Student: The target is subunit F of a bacterial V-type ATP synthase. Its site is a set of strands flanked by helices and loops, and the binder is a nanobody.

Target sequence: MKIFCISDNIDTNIGLRLAGVDGIVVHEREEVLKAIEEARKDKELGILIITRKLAQLVPEVIDELKLSASLPLVVEIPDRHLKKDEDNDYITRYVRDSIGIKV

Starting binder: EVQLLESGGGEVQPGGSLRLSCAASGFYFYILALSWYRQAPGKQREWVSTINVYGRTKYAESVKGRFTISRDNAKNTLYLQMSSLRAEDTAVYYCARGLTMRLTTREEDYDVWGQGTLVTVKP

Computed backbone of the complex, before any changes:
């Protein structure tokens, strides 16, 4: 199962990379749409992580994904600044709690 | 884990051709900007070429018309076709994966790098 992160800042992307989650940094609605479009082509993608600010740029697509019975599962994460040593564990736990995966 | 592995380097005569390959693992290869850089002995690493998610390409002036960047998303592989090679093309060639989908040439915009493959053009 693959996990992919769409974030609006480098610190979030780097923090998730340390936890083994690949991602992309984007800033504009068109970039978010393109990233989601390309991510949906990957049938092995199980979880799509997106920062709340970016989710608000494409609410119609996020709602569609959340109502779908198919993968990926969409997890919105806070727009918090992530520190390398502390926030990696927080974001990983947040995702796990949001989708109900016990570790 | 995200890894890049270059191959295809070797010795070639001036005017010759080589195709470099960069095999990628563990990520969404097709949506991130991908670049080739090179570093000659005793010199700073320099940008060679970039391809983005839309298939747009950009080349350093010194290689325009001689080098072609391409990718095969099904094989997760980036290529650099080098033709009309010159002595000044002798370098270790690196592939790099960007943080964005934009057509960028700035080293700080690339977060994953391969170990490099040596290209030697004999005098």
């Amino acid at each position: 199962m693959k996990i992919f992160c769409i974030s609006d800042n480098i610190d979030t992307n780097i923090g998730l990379r340390l936890a083994g989650v690949d991602g992309i940094v984007v800033h504009e609605r068109e970039e978010v749409l393109k990233a989601i479009e390309e991510a949906r082509k990957d049938k092995e993608l199980g979880i799509l992580i997106i920062t709340r600010k970016l989710a608000q740029l494409v609410p119609e697509v996020i709602d569609e994904l959340k109502l779908s019975a198919s993968l990926p599962l969409v997890v919105e994460i806070p727009d918090r600044h992530l520190k390398k040593d502390e926030d990696n564990d927080y974001i990983t736990r947040y995702v796990r709690d949001s989708i109900g995966i016990k570790v | 884990e995200v890894q890049l592995l270059e191959s295809g380097g070797g010795e070639v005569q001036p005017g010759g051709s080589l195709r470099l390959s960069c095999a990628a693992s563990g990520f969404y290869f097709y949506i991130l900007a991908l670049s080739w850089y090179r570093q000659a002995p005793g010199k700073q690493r320099e940008w060679v070429s970039t391809i983005n998610v839309y298939g747009r390409t950009k080349y350093a002036e010194s290689v325009k018309g001689r080098f072609t960047i391409s990718r095969d998303n099904a094989k997760n592989t980036l290529y650099l076709q080098m033709s009309s090679l010159r002595a000044e093309d002798t370098a270790v060639y690196y592939c790099a994966r960007g943080l964005t989908m934009r057509l960028t040439t700035r080293e700080e915009d690339y977060d994953v790098w391969g170990q490099g493959t040596l290209v030697t053009v004999k005098p």

How should I read these variants?

Tutor: The structures and outcomes are all computed, with nothing measured experimentally. Numbering runs sequentially along each chain, without an antibody scheme. Each trial is compared with the current lead, initially the starting binder.

Student: What does Ile31 to Asn do in the binder's CDR1?

Tutor: It is predicted to weaken binding. Ile31 rests against the target's Phe4, Ile24 and Glu38, and a polar amide probably suits that largely greasy patch poorly. The variant has no reliable placement, so its contacts are unknown.

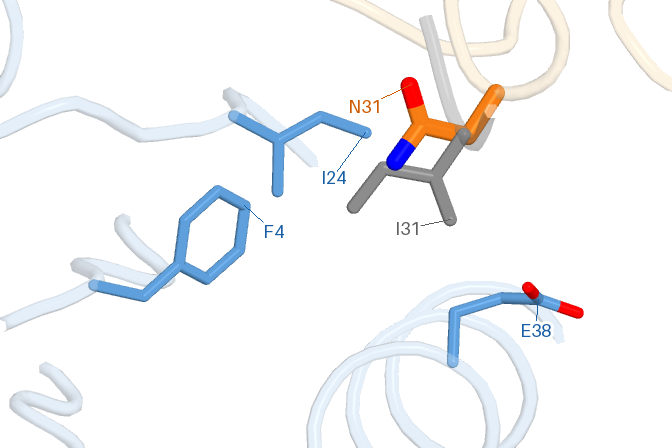
Ile31 to Asn, with the old side chain gray, the new one orange, and target Phe4, Ile24 and Glu38 blue. Dashes in these pictures mark polar contacts in a single prediction; the text counts only contacts that most of the models share.

Student: And Met101 to Tyr, in CDR3?

Tutor: That is predicted to be harmful. Met101 lies among target Ile24, Glu31, Lys34 and Ala35, between strand and helix. The variant's position is uncertain, but a rigid ring may not fit where a flexible chain does.

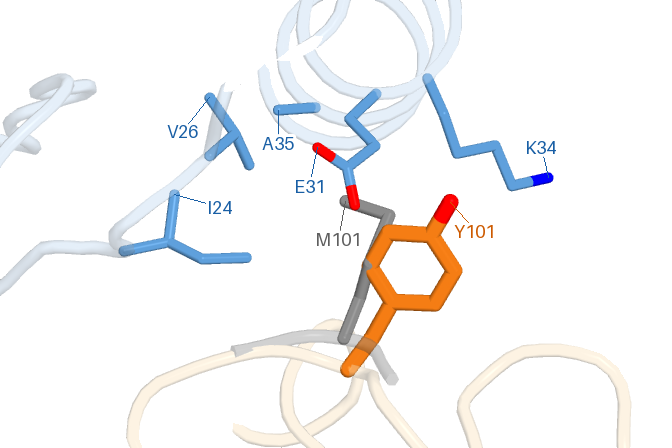
Met101 to Tyr, overlaid on the earlier pose, near target Ile24, Glu31 and Lys34.

Student: What about Leu32 to Phe, in CDR1?

Tutor: It is predicted to bind much more tightly and becomes the current lead. Leucine touches only target Ile24, whereas phenylalanine also reaches Phe4 and Gly23, probably covering the hydrophobic strand surface better. Elsewhere, binder Tyr28 gains target Glu38 and Ala39, and binder Val53 replaces Tyr54 against target Lys34.

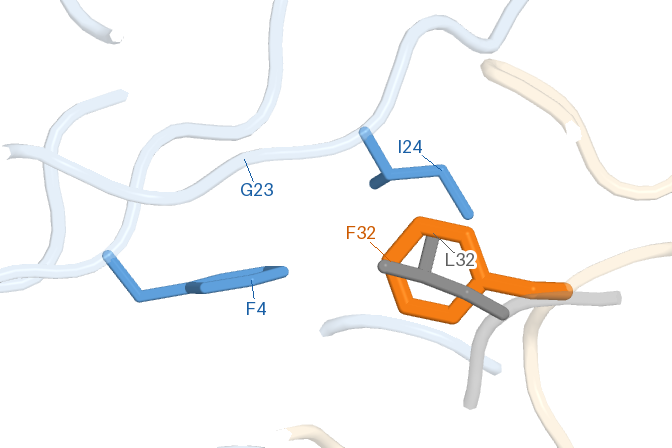
Leu32 to Phe beside target Phe4, Gly23 and Ile24.

Student: How does Ile31 to Phe fare next door?

Tutor: Much weaker binding is predicted. In the current lead, Ile31 nestles among target Phe4, Ile24, Lys34, Ala35 and Glu38. No dependable arrangement emerges with phenylalanine, which may be too bulky there.

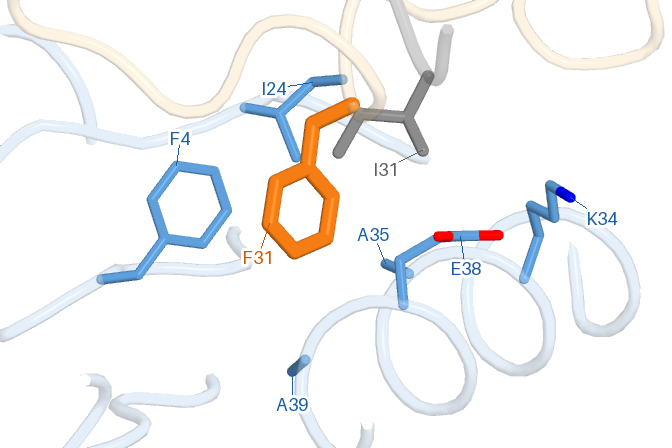
Ile31 to Phe among target Phe4, Ile24, Ala35 and Glu38.

Student: Suppose Tyr30 to Asn in CDR1 comes with Thr100 to Val in CDR3?

Tutor: The pair is predicted to be very damaging. Tyr30 leans on target Lys34 and Glu38, while Thr100 only grazes Ile24 and Val25. The new contacts are unresolved, and neither edit can be blamed alone.

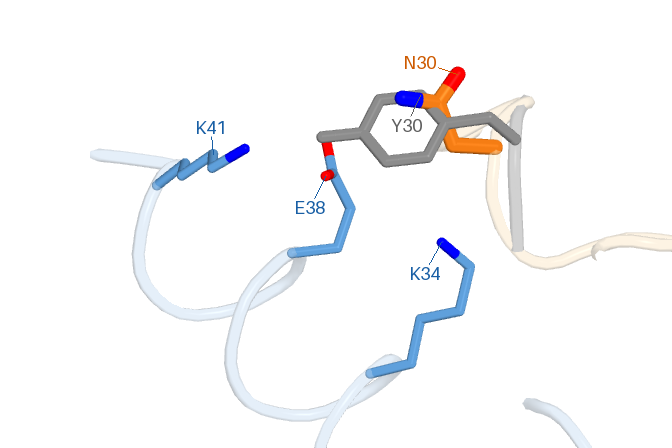
Tyr30 to Asn, overlaid near target Lys34, Glu38 and Lys41.

Student: What happens with Met101 to Phe?

Tutor: It is predicted to bind far more weakly. Methionine fits among target Ile24, Val26, Glu31, Lys34 and Ala35, while the variant cannot be placed reliably. Phenylalanine lacks tyrosine's hydroxyl, so shape seems a likelier problem than polarity.

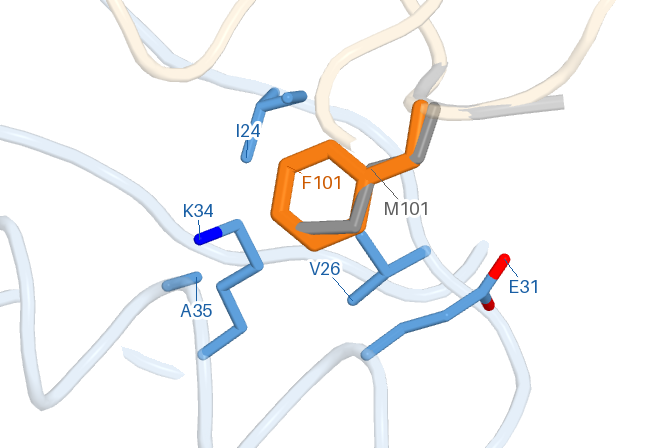
Met101 to Phe among target Ile24, Val26, Glu31 and Lys34.

Student: And Leu99 to Asp, in CDR3?

Tutor: That is predicted to be very harmful. Leu99 touches target Ile10 and forms a backbone-to-backbone hydrogen bond with Val25. The variant's geometry is unclear, but putting a charge beside Ile10 is plausibly costly.

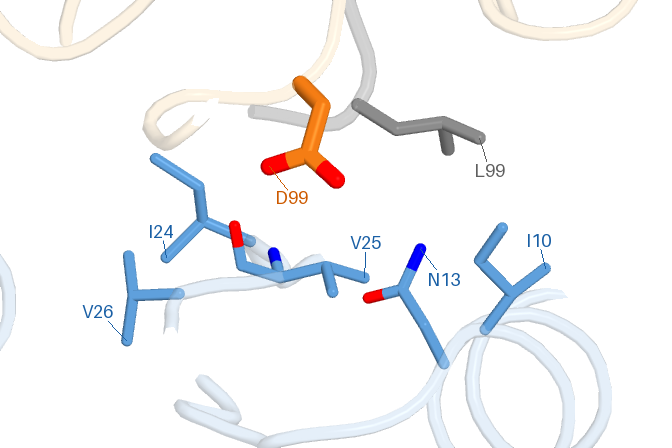
Leu99 to Asp, overlaid near target Ile10, Asn13 and Val25.

Student: What of Ile31 to Tyr with Thr100 to Trp?

Tutor: Predicted binding is much weaker, with no trustworthy complex. Ile31 is closely surrounded by the target's strands and helix, and Thr100 skims Ile24 and Val25. Either large ring could cause crowding.

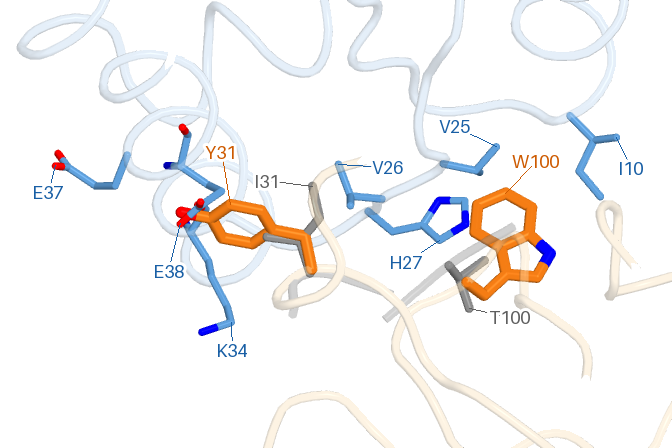
Ile31 to Tyr and Thr100 to Trp, overlaid near target Val25, His27, Lys34 and Glu38.

Student: How about Arg97 to Met, in CDR3?

Tutor: It is predicted to be severely damaging. Arg97 makes a salt bridge with target Asp22, although it also sits near the like-charged Arg17. Methionine leaves the binder's position undetermined, suggesting that the bridge outweighs the repulsion.

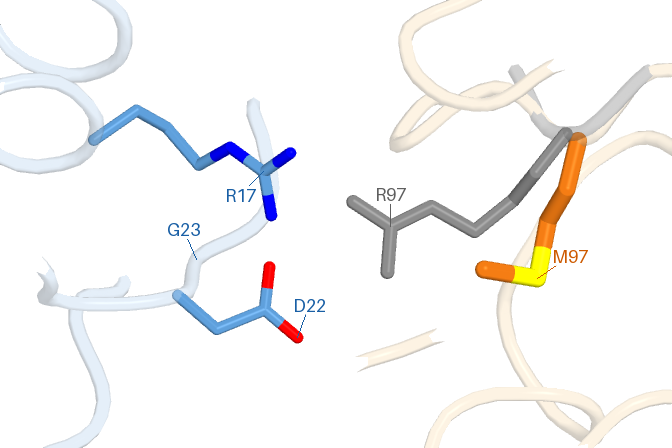
Arg97 to Met, overlaid near target Arg17, Asp22 and Gly23.

Student: And Tyr30 to Glu with Ile31 to Tyr?

Tutor: Together they are predicted to weaken binding greatly. Both original residues touch target Lys34 and Glu38, and their replacements cannot be located with confidence. Crowding at binder position 31 would fit the earlier trials, though the glutamate might also repel target Glu38.

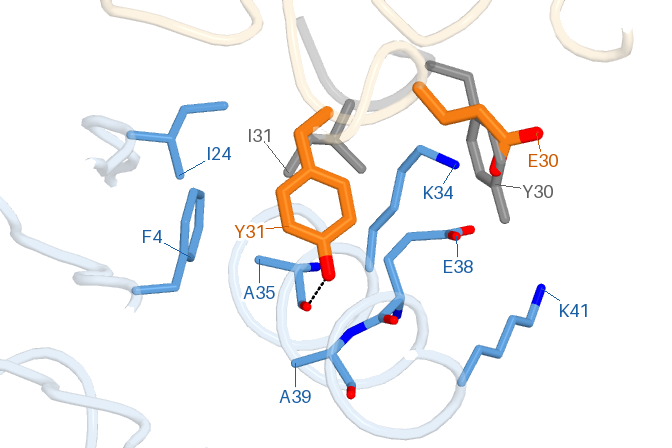
Tyr30 to Glu and Ile31 to Tyr beside target Phe4, Lys34 and Glu38.

Student: What does Met101 to Leu give?

Tutor: Far weaker predicted binding, without a settled placement. Leucine is also hydrophobic, but it branches. The space beside target Ile24, Val26 and Ala35 may need methionine's slender reach.

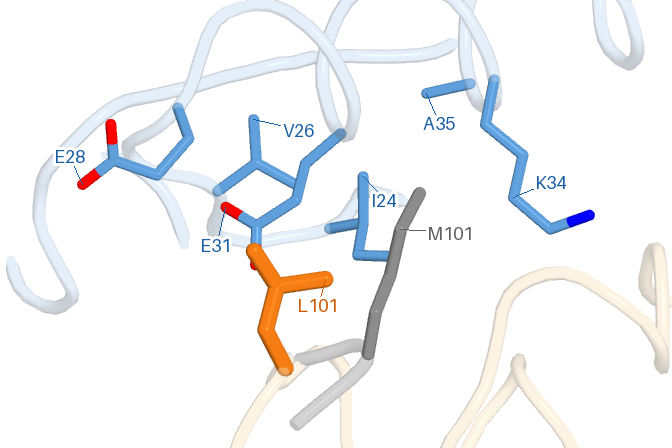
Met101 to Leu, overlaid near target Ile24, Val26 and Ala35.

Student: And Thr100 to Leu?

Tutor: It is predicted to be very harmful. Threonine's light touch on target Ile24 and Val25 doesn't explain so large an effect, and the variant offers no reliable contacts to compare.

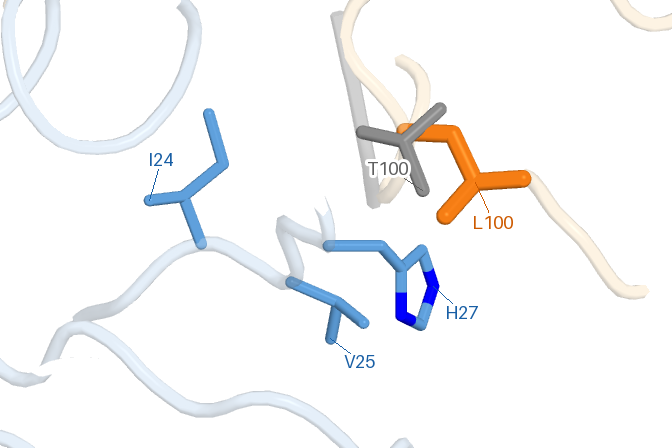
Thr100 to Leu, overlaid near target Ile24, Val25 and His27.

Student: What about Thr100 to Trp alone?

Tutor: This is also predicted to bind much more weakly, in an uncertain orientation. Threonine's small size or its hydroxyl may help the loop lie along the target strand at Val25.

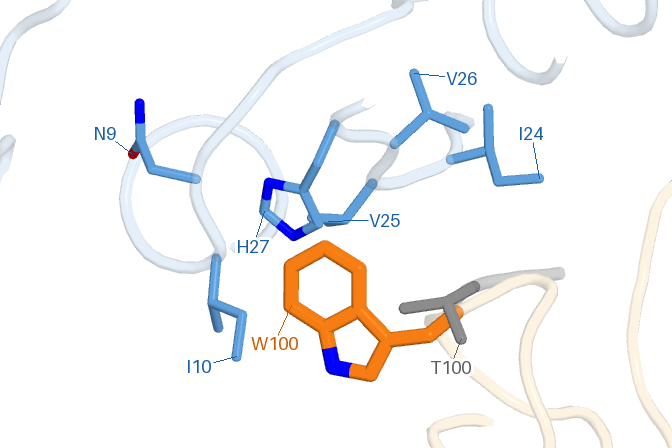
Thr100 to Trp, overlaid near target Ile10, Val25 and His27.

Student: How does Leu99 to Ile fare?

Tutor: It is predicted to be advantageous and joins Phe32 in the current lead. Isoleucine keeps both the contact with target Ile10 and the backbone bond to Val25. Binder Tyr54 regains target Lys34, while binder Tyr28 loses Glu38. These shifts don't clearly explain the gain, but branching near the backbone may favor a strand-like shape.

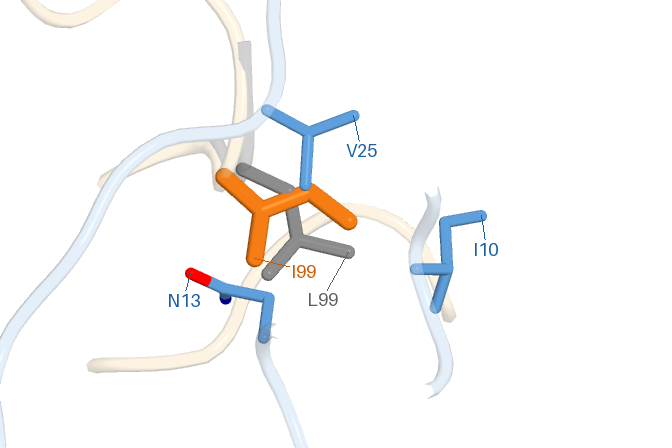
Leu99 to Ile beside target Ile10, Asn13 and Val25.

Student: And Tyr30 to Gly with Arg102 to Ser, in CDR1 and CDR3?

Tutor: That variant is predicted to bind more tightly, so both edits are carried forward. Tyr30 touches target Glu38 and hydrogen-bonds to Lys34, whereas glycine merely brushes Lys34. Arg102 lies against target His27 and forms salt bridges with Glu28 and Glu31, whereas serine makes no lasting contact. Those losses don't explain the improvement, and neither edit can take sole credit.

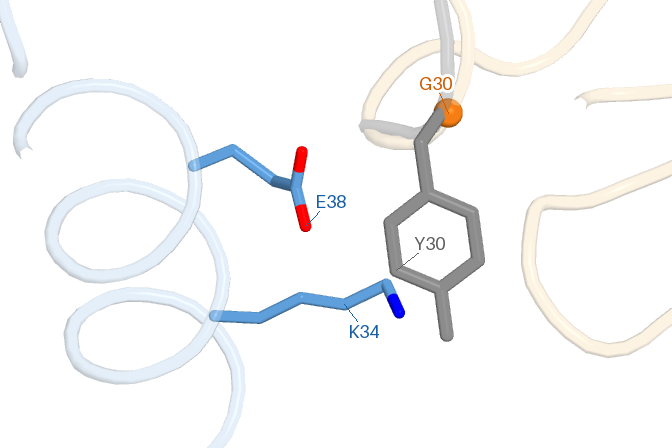
Tyr30 to Gly beside target Lys34 and Glu38.

Student: What about Tyr28 to Thr with Phe32 to Tyr, both in CDR1?

Tutor: They are predicted to be highly damaging. Tyr28 contacts target Phe4, Ala39 and Asp42, hydrogen-bonding to the last, while threonine touches only Glu38. Tyr32 keeps target Gly23 and Ile24 and adds a hydrogen bond to the Gly23 backbone, but loses Phe4. Binder Ile31 also loses target Lys34 and Ala35. Uncovering Phe4 may be a shared cost of the two edits.

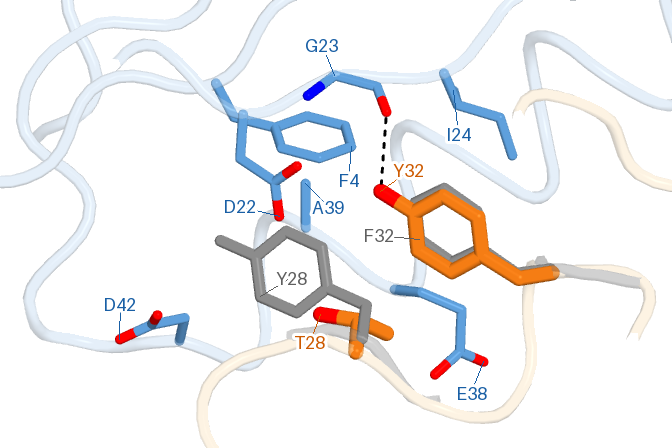
Tyr28 to Thr and Phe32 to Tyr near target Phe4, Gly23, Glu38 and Asp42.

Student: And Val53 to Tyr, in CDR2, with Met101 to Asn?

Tutor: Binding is predicted to be far weaker. Tyr53 keeps valine's contact with target Lys34, but Asn101 gives up methionine's packing and just grazes target Val25 and Glu31. Binder Ile99 shifts from target Ile10 to Val25. The lost methionine packing is a plausible cause, though this trial doesn't isolate it.

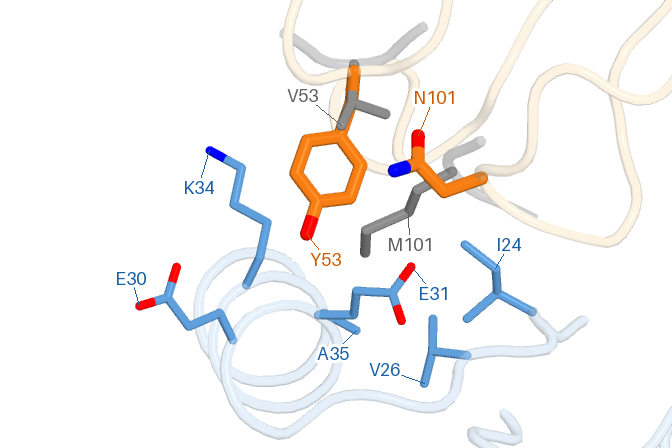
Val53 to Tyr and Met101 to Asn near target Ile24, Glu31 and Lys34.

Student: Which design ranks highest overall?

Tutor: The one carrying Tyr30 to Gly, Leu32 to Phe, Leu99 to Ile and Arg102 to Ser. It is predicted to bind much more tightly than the start, with a confidently modelled interface.

Its sequence: EVQLLESGGGEVQPGGSLRLSCAASGFYFGIFALSWYRQAPGKQREWVSTINVYGRTKYAESVKGRFTISRDNAKNTLYLQMSSLRAEDTAVYYCARGITMSLTTREEDYDVWGQGTLVTVKP

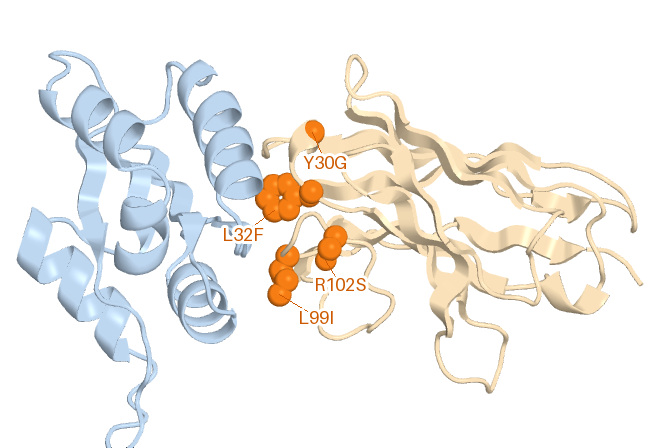
The final complex, with the target pale blue, the binder pale orange, and side chains that differ from the start as orange spheres.

Student: So what does this target want from a binder?

Tutor: The predictions favor closely fitted hydrophobic cover over target Phe4, Ile24 and the neighboring helix. On the binder, that means aromatic Tyr28 and Phe32, compact Ile31 and flexible, unbranched Met101. Ile99 and Thr100 hydrogen-bond to the target's Val25 backbone in the final model, while binder Arg97 and Asp111 pair with target Asp22 and Arg17, respectively. Binder positions 30 and 102 can be small, at least together.

The predictions argue against rings or polar amides at binder positions 31 and 101, leucine at 101, bulk at 100, a negative charge at 99, and removing the positive charge at 97.